The surface this nanobody covers is a patch of β-strands, with a short stretch of adjoining loop, on a bacterial protein containing a peptidase C-terminal archaeal/bacterial domain. It is largely polar, lined with serines, a glutamine and several acidic side chains, with a proline in the loop.

The target sequence: MAISSPDGDVTMGMERVDTGKDLISPSSGYTDWVGTIPVTGAYQLIISTNNPDTYYFLMLEIPANIFFETGATSETISGYVEVFQDFHPDVITRVRYMAYAREDQTMEISLGSPNLDSLAIGVIGQSDGKEYINYEVKSNHFEMDLPSTQGYFIDIYSVGGVSTDFSLQVEIE

The starting nanobody: EVQLVESGGGLVQAGESLRLSCAASGSYTNFLLTGWYRQPPGKQREGVAAIIGDSITTYAESVKGRFAISKANAKNTVYLQMNSLRPEDTAVYYCKVQYFSREYWGQGTQVTVSS

Backbone model:
């Protein structure tokens, strides 16, 4: 979760709706946060500033888990990546998925899109932090025998500055 | 392995309609891309319409507003509704599906539009 503003003076907080307890204190001055929600429930975001004539851009990301049905080794997923050039023209945005895989399984990923040349795949090991492929390769296909049992982030980047729908096929077997 | 069978081609007069069908059979049912391509006489094969994933549709400019692609997942069949046909739509029409990086093509069906 991240927030930006022209003067950097818009900050954020988060608290539980039912108790009012802060997960992120509004007074802490945070402009980004990455973490795990500790308790299932409703949370509210608090956007704070001393500048009444400013605006902000808020990014909230919850990685989507990829689950295979019993007996299935592949899944096809619809997604959308949005580019926010008006605020940060140099920022490469992504949609993040998570898939669990074991050592020696083969992961295969393919993308489809009306703007396929503007998309790139990233794959990052959650436990080892290793980039098995990054967006600079500008690939819309990935296939590898995985070296470690862990969760894998599967990232779909917009590298061409275009917001677009995509379809993602993932196979682990 | 996937096999594709096109049907619905034929000879029609300009301004009439045809509906092409492509039935897929084989090991896969969740295609990354399902589409129609055509090869006019003496020309290279060109894209006509496609469905990417479940619902993202694309069309060649020359057919927008006249052609509509759809699919019936329960029948593993893709359709091309061709309305307001013109003589320049005369071609062999091919069905294609893609599963990951693997492409499968039908044998084609002839569409002829007389003036």
């Amino acid at each position: 979760m991240a927030i930006s503003s022209p003067d950097g003076d818009v900050t954020m907080g988060m608290e539980r709706v039912d108790t009012g307890k802060d997960l992120i204190s509004p007074s802490s001055g945070y402009t980004d946060w990455v973490g795990t929600i500790p308790v299932t429930g409703a949370y509210q975001l608090i956007i704070s500033t001393n500048n009444p004539d400013t605006y902000y851009f808020l990014m909230l990301e919850i990685p989507a888990n990829i689950f295979f049905e019993t007996g299935a080794t592949s899944e096809t997923i619809s997604g959308y990546v949005e580019v926010f050039q008006d605020f940060h023209p140099d920022v490469i945005t992504r949609v993040r998925y998570m898939a669990y895989a074991r050592e020696d399984q083969t992961m295969e990923i393919s993308l489809g899109s009306p703007n396929l040349d503007s998309l790139a795949i990233g794959v990052i090991g959650q436990s080892d932090g290793k980039e098995y492929i990054n967006y600079e390769v500008k690939s819309n296909h990935f296939e590898m025998d995985l070296p470690s049992t862990q969760g894998y982030f599967i990232d779909i980047y917009s590298v061409g500055g275009v917001s677009t729908d995509f379809s993602l096929q993932v196979e682990i077997e | 392995e996937v096999q594709l069978v096109e049907s619905g081609g034929g000879l029609v007069q300009a301004g009439e309609s045809l509906r092409l069908s492509c039935a897929a059979s084989g090991s896969y049912t969740n295609f990354l891309l399902t589409g129609w391509y055509r090869q006019p006489p003496g020309k290279q094969r060109e894209g006509v319409a496609a469905i990417i994933g479940d619902s993202i549709t694309t069309y060649a400019e020359s057919v927008k507003g006249r052609f509509a692609i759809s699919k019936a997942n329960a029948k593993n069949t893709v359709y091309l509704q061709m309305n307001s046909l013109r003589p320049e739509d005369t071609a062999v029409y091919y069905c294609k599906v893609q599963y990951f990086s693997r492409e499968y093509w039908g044998q084609g069906t002839q569409v002829t539009v007389s003036s």

Residues are numbered sequentially along each chain, not by an antibody scheme. Nothing here is measured: structures and outcomes alike are computed predictions.

At the start, the binder's CDR1 lays Leu32 across the strands, while Ile52, Ile56 and Thr58 of CDR2 gather around target Pro114. In CDR3, Phe100 rests against the strands, and its backbone, like that of binder Asn30, hydrogen-bonds to target Gln169.

The variant Leu32Arg + Gly53Ser + Tyr99Phe is predicted to bind worse than the start. Leu32 sits against target Ser110, Leu111, Gly112, Ser167 and Gln169, whereas the other two positions only graze the surface. A long, charged arginine may fit that seat poorly, but the variant cannot be placed reliably, so its contacts are unknown.

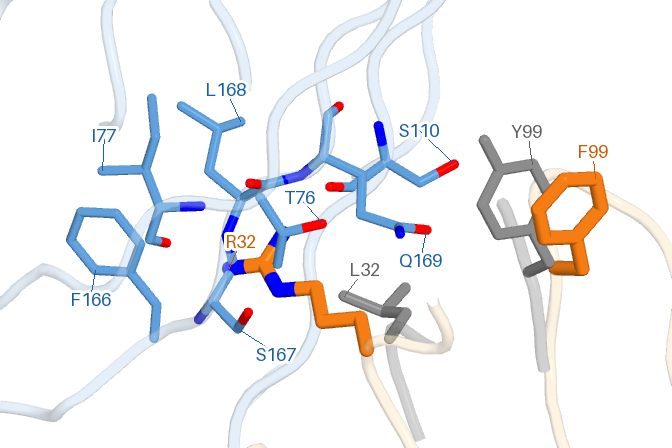
Leu32Arg and Tyr99Phe are overlaid on the earlier pose near target Ser110, Ser167 and Gln169, with old side chains gray, new ones orange and target residues blue. Here and below, any dashes link polar atoms that lie close in one sampled model; a bond that most other predictions lack is treated as absent in the text.

Ile52Thr + Ile56Tyr + Ser101Asn is predicted to be harmful. Ile52 normally covers target Gly112 through Pro114, Ile56 meets target Pro114, Asp165 and Phe166, and Ser101 leans on target His141. No dependable arrangement emerges afterward. Making one isoleucine more polar and the other bulkier plausibly spoils the fit around the proline.

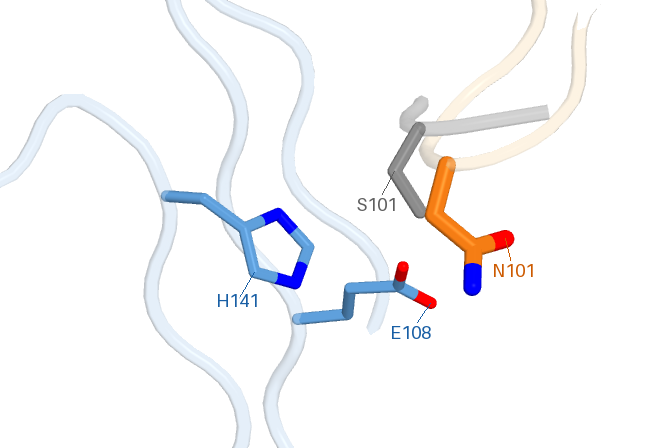
Ser101Asn is superimposed on the earlier pose beside target Glu108 and His141.

With Tyr28Lys + Gly53Ala, the nanobody is predicted to bind worse. Tyr28 in CDR1 has no lasting contact, Gly53 in CDR2 just brushes target Ser167, and the variant's placement is uncertain, so contacts explain little. CDR2 may need the backbone freedom of glycine.

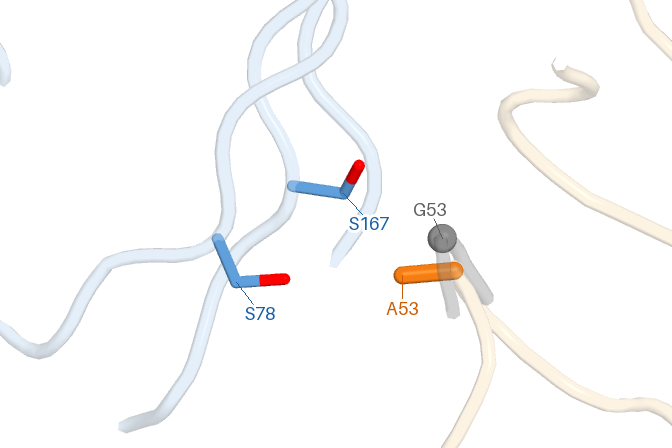
Gly53Ala is shown with target Ser78 and Ser167.

Ile56Gly + Tyr99Asp + Arg102Ser is predicted to bind worse than the start. The swaps remove the side chain lying on target Pro114, give up Arg102's salt bridge to target Glu108, and put an acid near target Glu171. Any of these could explain why the model finds no convincing fit.

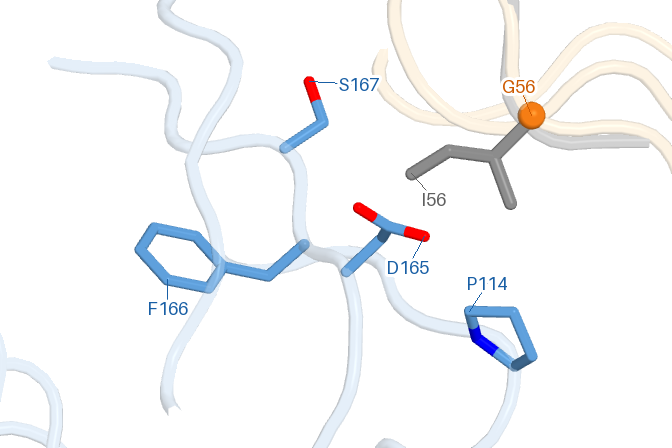
Ile56Gly is laid over the earlier pose by target Pro114, Asp165 and Phe166.

Together, Leu32Asn + Tyr99Arg + Phe100Ile are predicted to be harmful. Phe100 spreads over target Ser74, Glu108 through Ser110, and Gln169 through Glu171. Shrinking it while making Leu32 polar probably weakens the central packing, although the new side chains cannot be located with confidence.

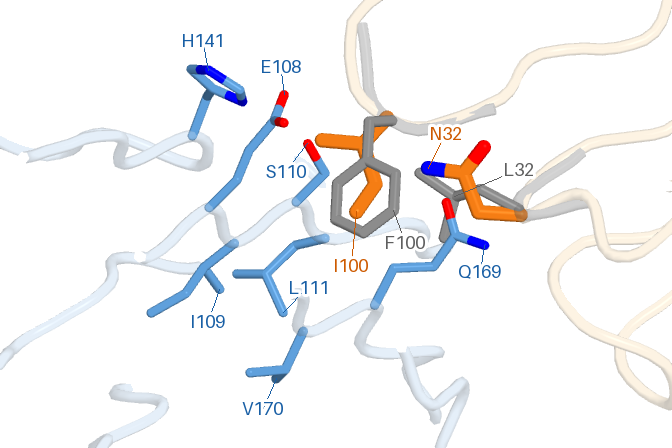
Phe100Ile and Leu32Asn are overlaid on the earlier pose among target Glu108, Ser110, Leu111 and Gln169.

Tyr99Arg + Ser101Glu is predicted to bind better, and it replaces the start as the working design. Where Tyr99 only skimmed the surface, Arg99 forms a salt bridge with target Glu171 and a hydrogen bond to target Ser74. Glu101 keeps the contact with target His141 and adds a hydrogen bond to target Ser110. Both CDR3 side chains find polar partners, so neither can take sole credit.

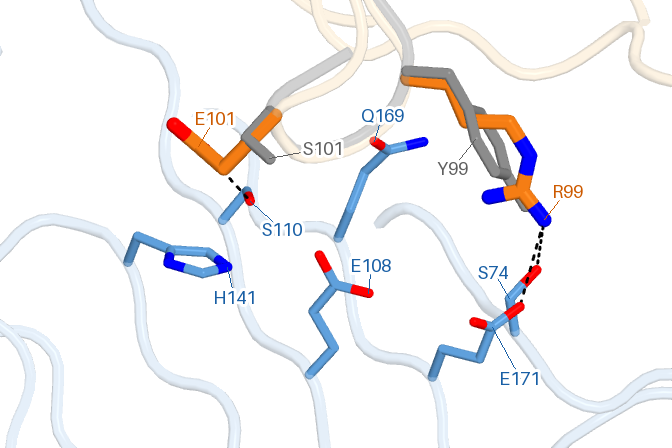
Ser101Glu and Tyr99Arg appear with target Ser74, Ser110, His141 and Glu171.

Against this working design, Tyr28Lys + Ser55Thr + Phe100Leu is predicted to bind much worse. Of the residues replaced, only Phe100 has steady contacts, which makes the loss of its broad ring a natural suspect. With three swaps and no trustworthy placement, however, this does not show that leucine is unsuitable.

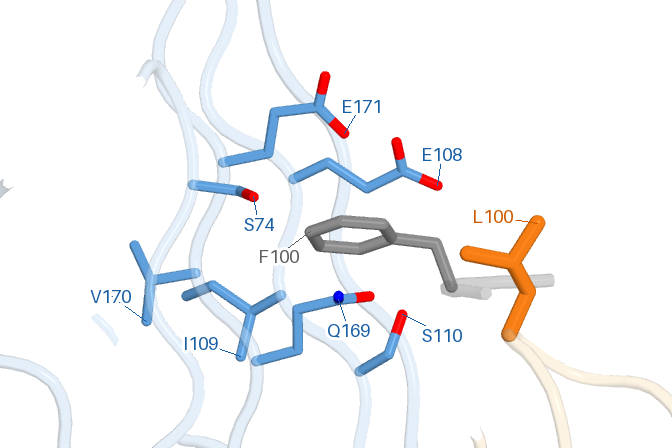
Phe100Leu is drawn against target Glu108, Ser110, Gln169 and Glu171.

Gln98Arg + Phe100Leu is predicted to be very harmful. Gln98 in CDR3 makes only glancing contact with target Gln169, so the evident sacrifice is again the ring lying across the strands. The model cannot settle where this variant sits, and in this background the arginine does not appear to compensate.

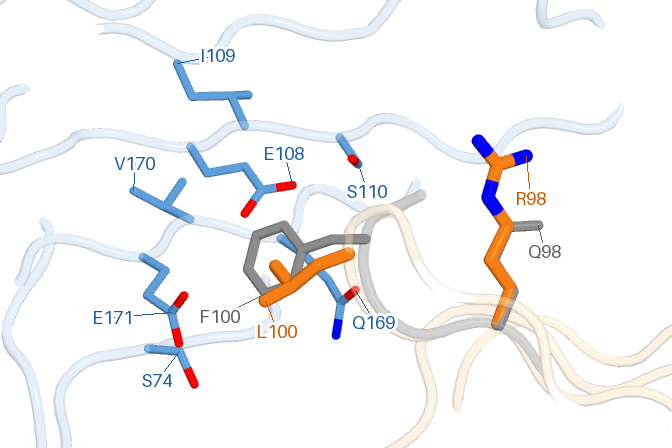
Phe100Leu and Gln98Arg are superimposed on the earlier pose near target Glu108, Gln169 and Glu171.

Carrying Ile52His + Phe100His + Glu101Tyr, the nanobody is predicted to bind far worse. Two hydrophobic residues, one on the target's loop and one on its strands, become more polar histidines, and the glutamate that bonds to target Ser110 is gone. The new contacts are unresolved, but packing and hydrogen bonding may both suffer.

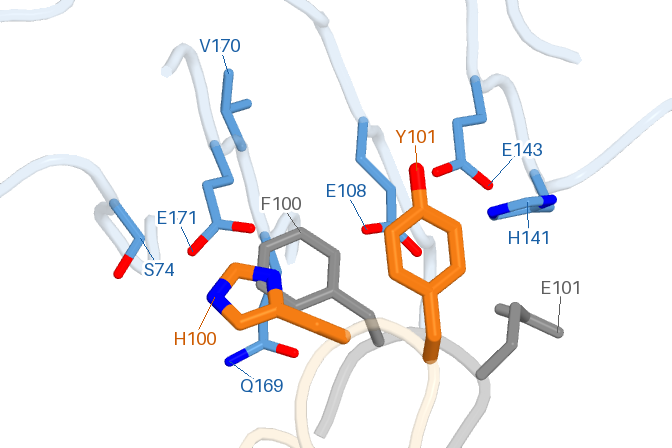
Phe100His and Glu101Tyr are laid over the earlier pose with target Glu108, His141 and Gln169.

Tyr28Lys + Thr34Ser is predicted to be helpful, and both CDR1 swaps join the working design. Tyr28 had no steady partner, but Lys28 forms a salt bridge with target Glu173, extending the interface along an acidic strand. Binder position 34 has no lasting contact before or after. The lysine is the likelier contributor, though it is never tested alone and also occurs in two variants that fared poorly.

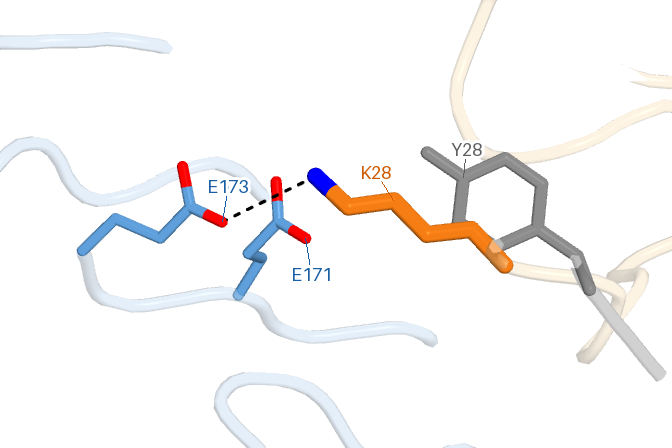
Tyr28Lys is shown beside target Glu171 and Glu173.

Ile52Tyr + Arg99Glu + Arg102Gln is predicted to bind much worse. The two arginines' salt bridges to target Glu171 and Glu108 are forfeited, and Glu99 would bring like charges together. A tyrosine may also crowd target Gly112 and Ser113, where Ile52 rests. These remain inferences, since no reliable complex emerges.

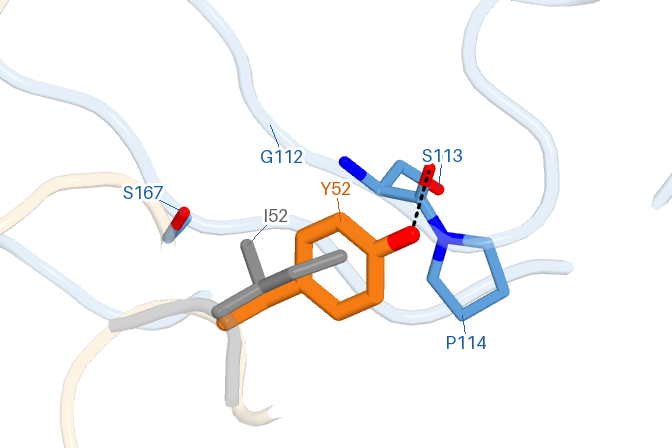
Ile52Tyr appears with target Gly112, Ser113, Pro114 and Ser167.

Leu33Glu + Gln98Arg + Phe100Leu is predicted to bind better and becomes the working design. Arg98 hydrogen-bonds to the backbone of target Leu111, whereas the glutamine had no steady partner. Leu100 covers less than the ring did, but it still lies on target Glu108, Gln169 and Glu171, and its backbone now bonds to target Ser110 as well as Gln169. In CDR1, Leu32 loses touch with target Gly112, and position 33 has no stable contact either way.

The same two CDR3 swaps were predicted to be very harmful earlier. What differs is that the binder now also carries Lys28, Glu33 and Ser34. Perhaps these alter how the loops sit or supply extra anchoring, but the contacts do not settle the reason.

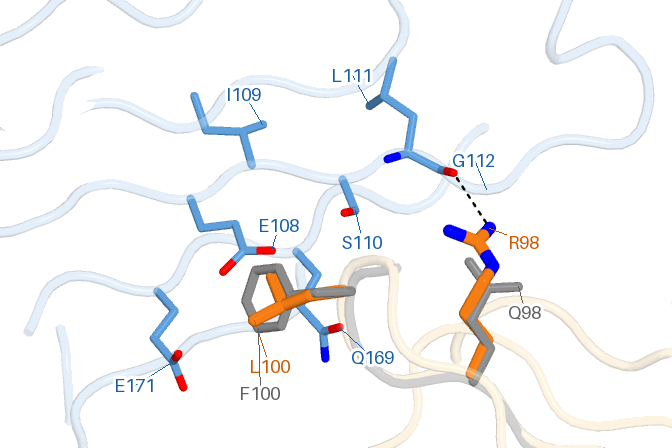
Phe100Leu and Gln98Arg are drawn with target Glu108, Ser110, Leu111 and Gln169.

The combination Phe31Val + Leu32Gly + Arg98Gly is predicted to be very harmful. Phe31 in CDR1 hardly reaches target Gln169, but the two glycines strip away Leu32's packing on the strands and Arg98's bond to target Leu111. They may also loosen both loops, which would fit the variant's uncertain placement.

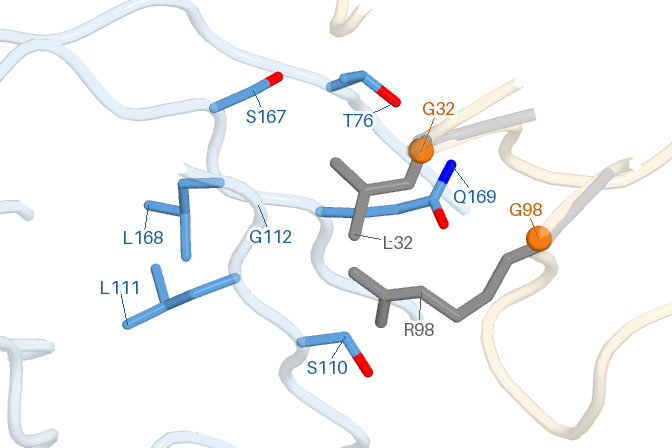
Leu32Gly and Arg98Gly are overlaid on the earlier pose near target Ser110, Leu111 and Ser167.

Gly53Tyr + Glu101Tyr is predicted to bind far worse. Tyr53 reaches target Thr76, and binder Leu32 regains target Gly112. Tyr101 still lies against target His141 and bonds to target Ser110, now through its backbone. These contacts do not explain the loss. Strain from replacing the glycine, or the missing carboxylate, might be responsible.

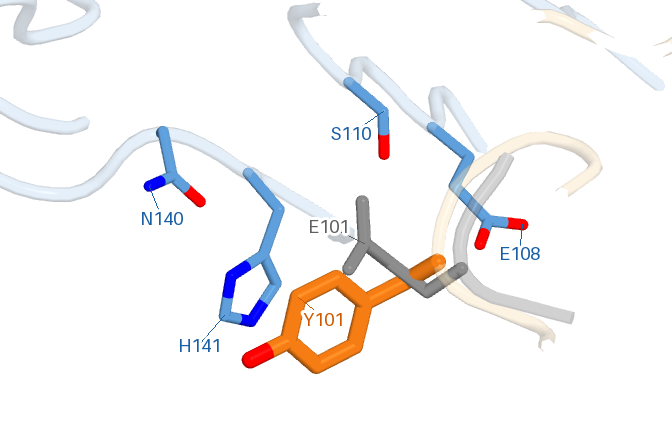
Glu101Tyr is shown among target Glu108, Ser110, Asn140 and His141.

With Phe31Ile + Ile52Val + Leu100Gly, the design is predicted to bind much worse. Glycine leaves no side chain to cover target Glu108, Gln169 and Glu171, and valine shortens the reach toward target Gly112 and Ser113. Since Phe31 is peripheral, lost packing at the other two sites seems the likelier cause, though the bound geometry is unclear.

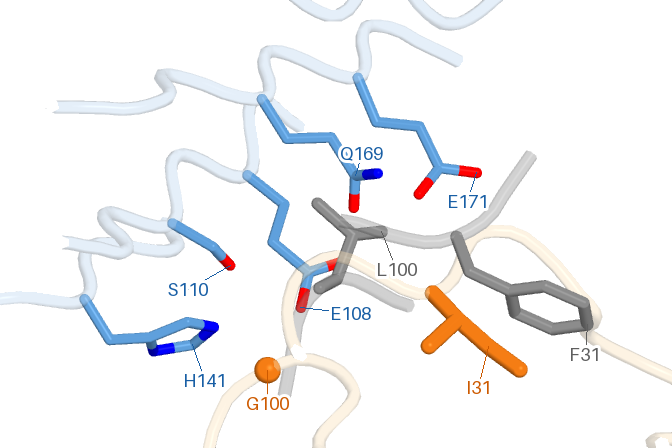
Leu100Gly and Phe31Ile appear with target Glu108, Gln169 and Glu171.

Leu32Gly + Ile56Val is predicted to be very harmful. Valine only trims the residue lying on target Pro114, Asp165 and Phe166, while glycine deletes the one covering target Ser110, Leu111, Ser167 and Gln169. The model offers no firm placement, but the deletion looks more costly, and every variant replacing Leu32 is predicted to bind worse.

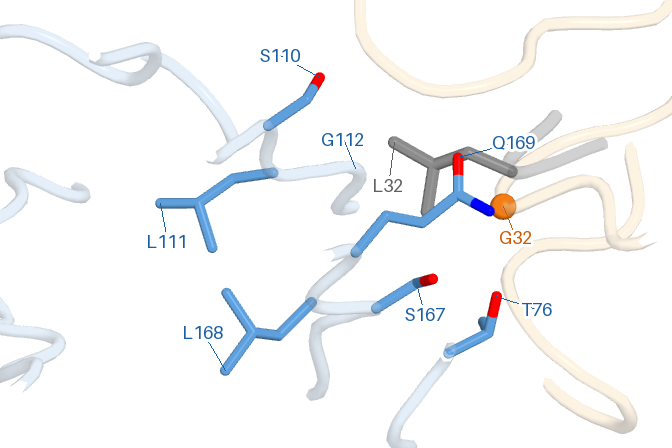
Leu32Gly is drawn against target Ser110, Leu111, Ser167 and Gln169.

The best design overall carries Tyr28Lys + Leu33Glu + Thr34Ser + Gln98Arg + Tyr99Arg + Phe100Leu + Ser101Glu. It is predicted to bind far better than the start, and its interface is modelled with confidence.

Its sequence: EVQLVESGGGLVQAGESLRLSCAASGSKTNFLESGWYRQPPGKQREGVAAIIGDSITTYAESVKGRFAISKANAKNTVYLQMNSLRPEDTAVYYCKVRRLEREYWGQGTQVTVSS

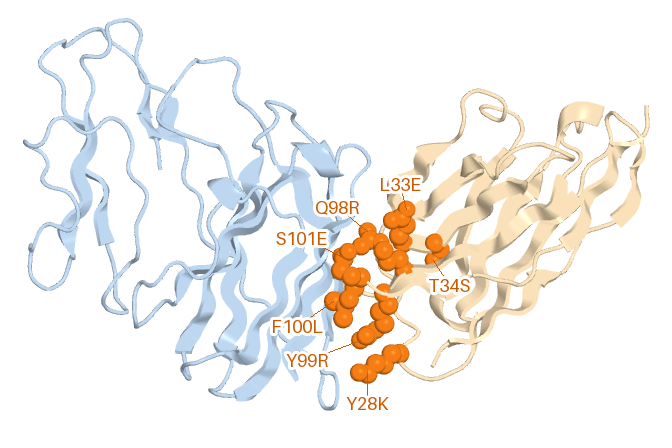
The whole final complex shows the target in pale blue and the binder in pale orange, with side chains that differ from the start as orange spheres.

For this target, the predictions favor aliphatic packing surrounded by well-placed charges. Binder Leu32 and Leu100 cover the strands, while Ile52, Ile56 and Thr58 hold the stretch from target Gly112 to Pro114. Position 100 suits a sizeable hydrophobic residue, with leucine favored only in the final combination. Positive side chains meet the target's acids: Lys28 pairs with Glu171 and Glu173, Arg99 with Glu171, and Arg102 with Glu108. Hydrogen bonds complete the fit, from Arg98 to the backbone of target Leu111, from Glu101 to target Ser110, from Asn30 and Arg99 to target Ser74, and from the backbones of Asn30 and Leu100 to target Gln169.

On the binder, the predictions disfavor glycine or polar residues at 32 and 100, an acid at 99, tyrosine at 101, and replacing Ile52, Gly53, Ile56 or Arg102. All of these swaps come in combinations, so each preference is an inference that may shift with the neighboring residues.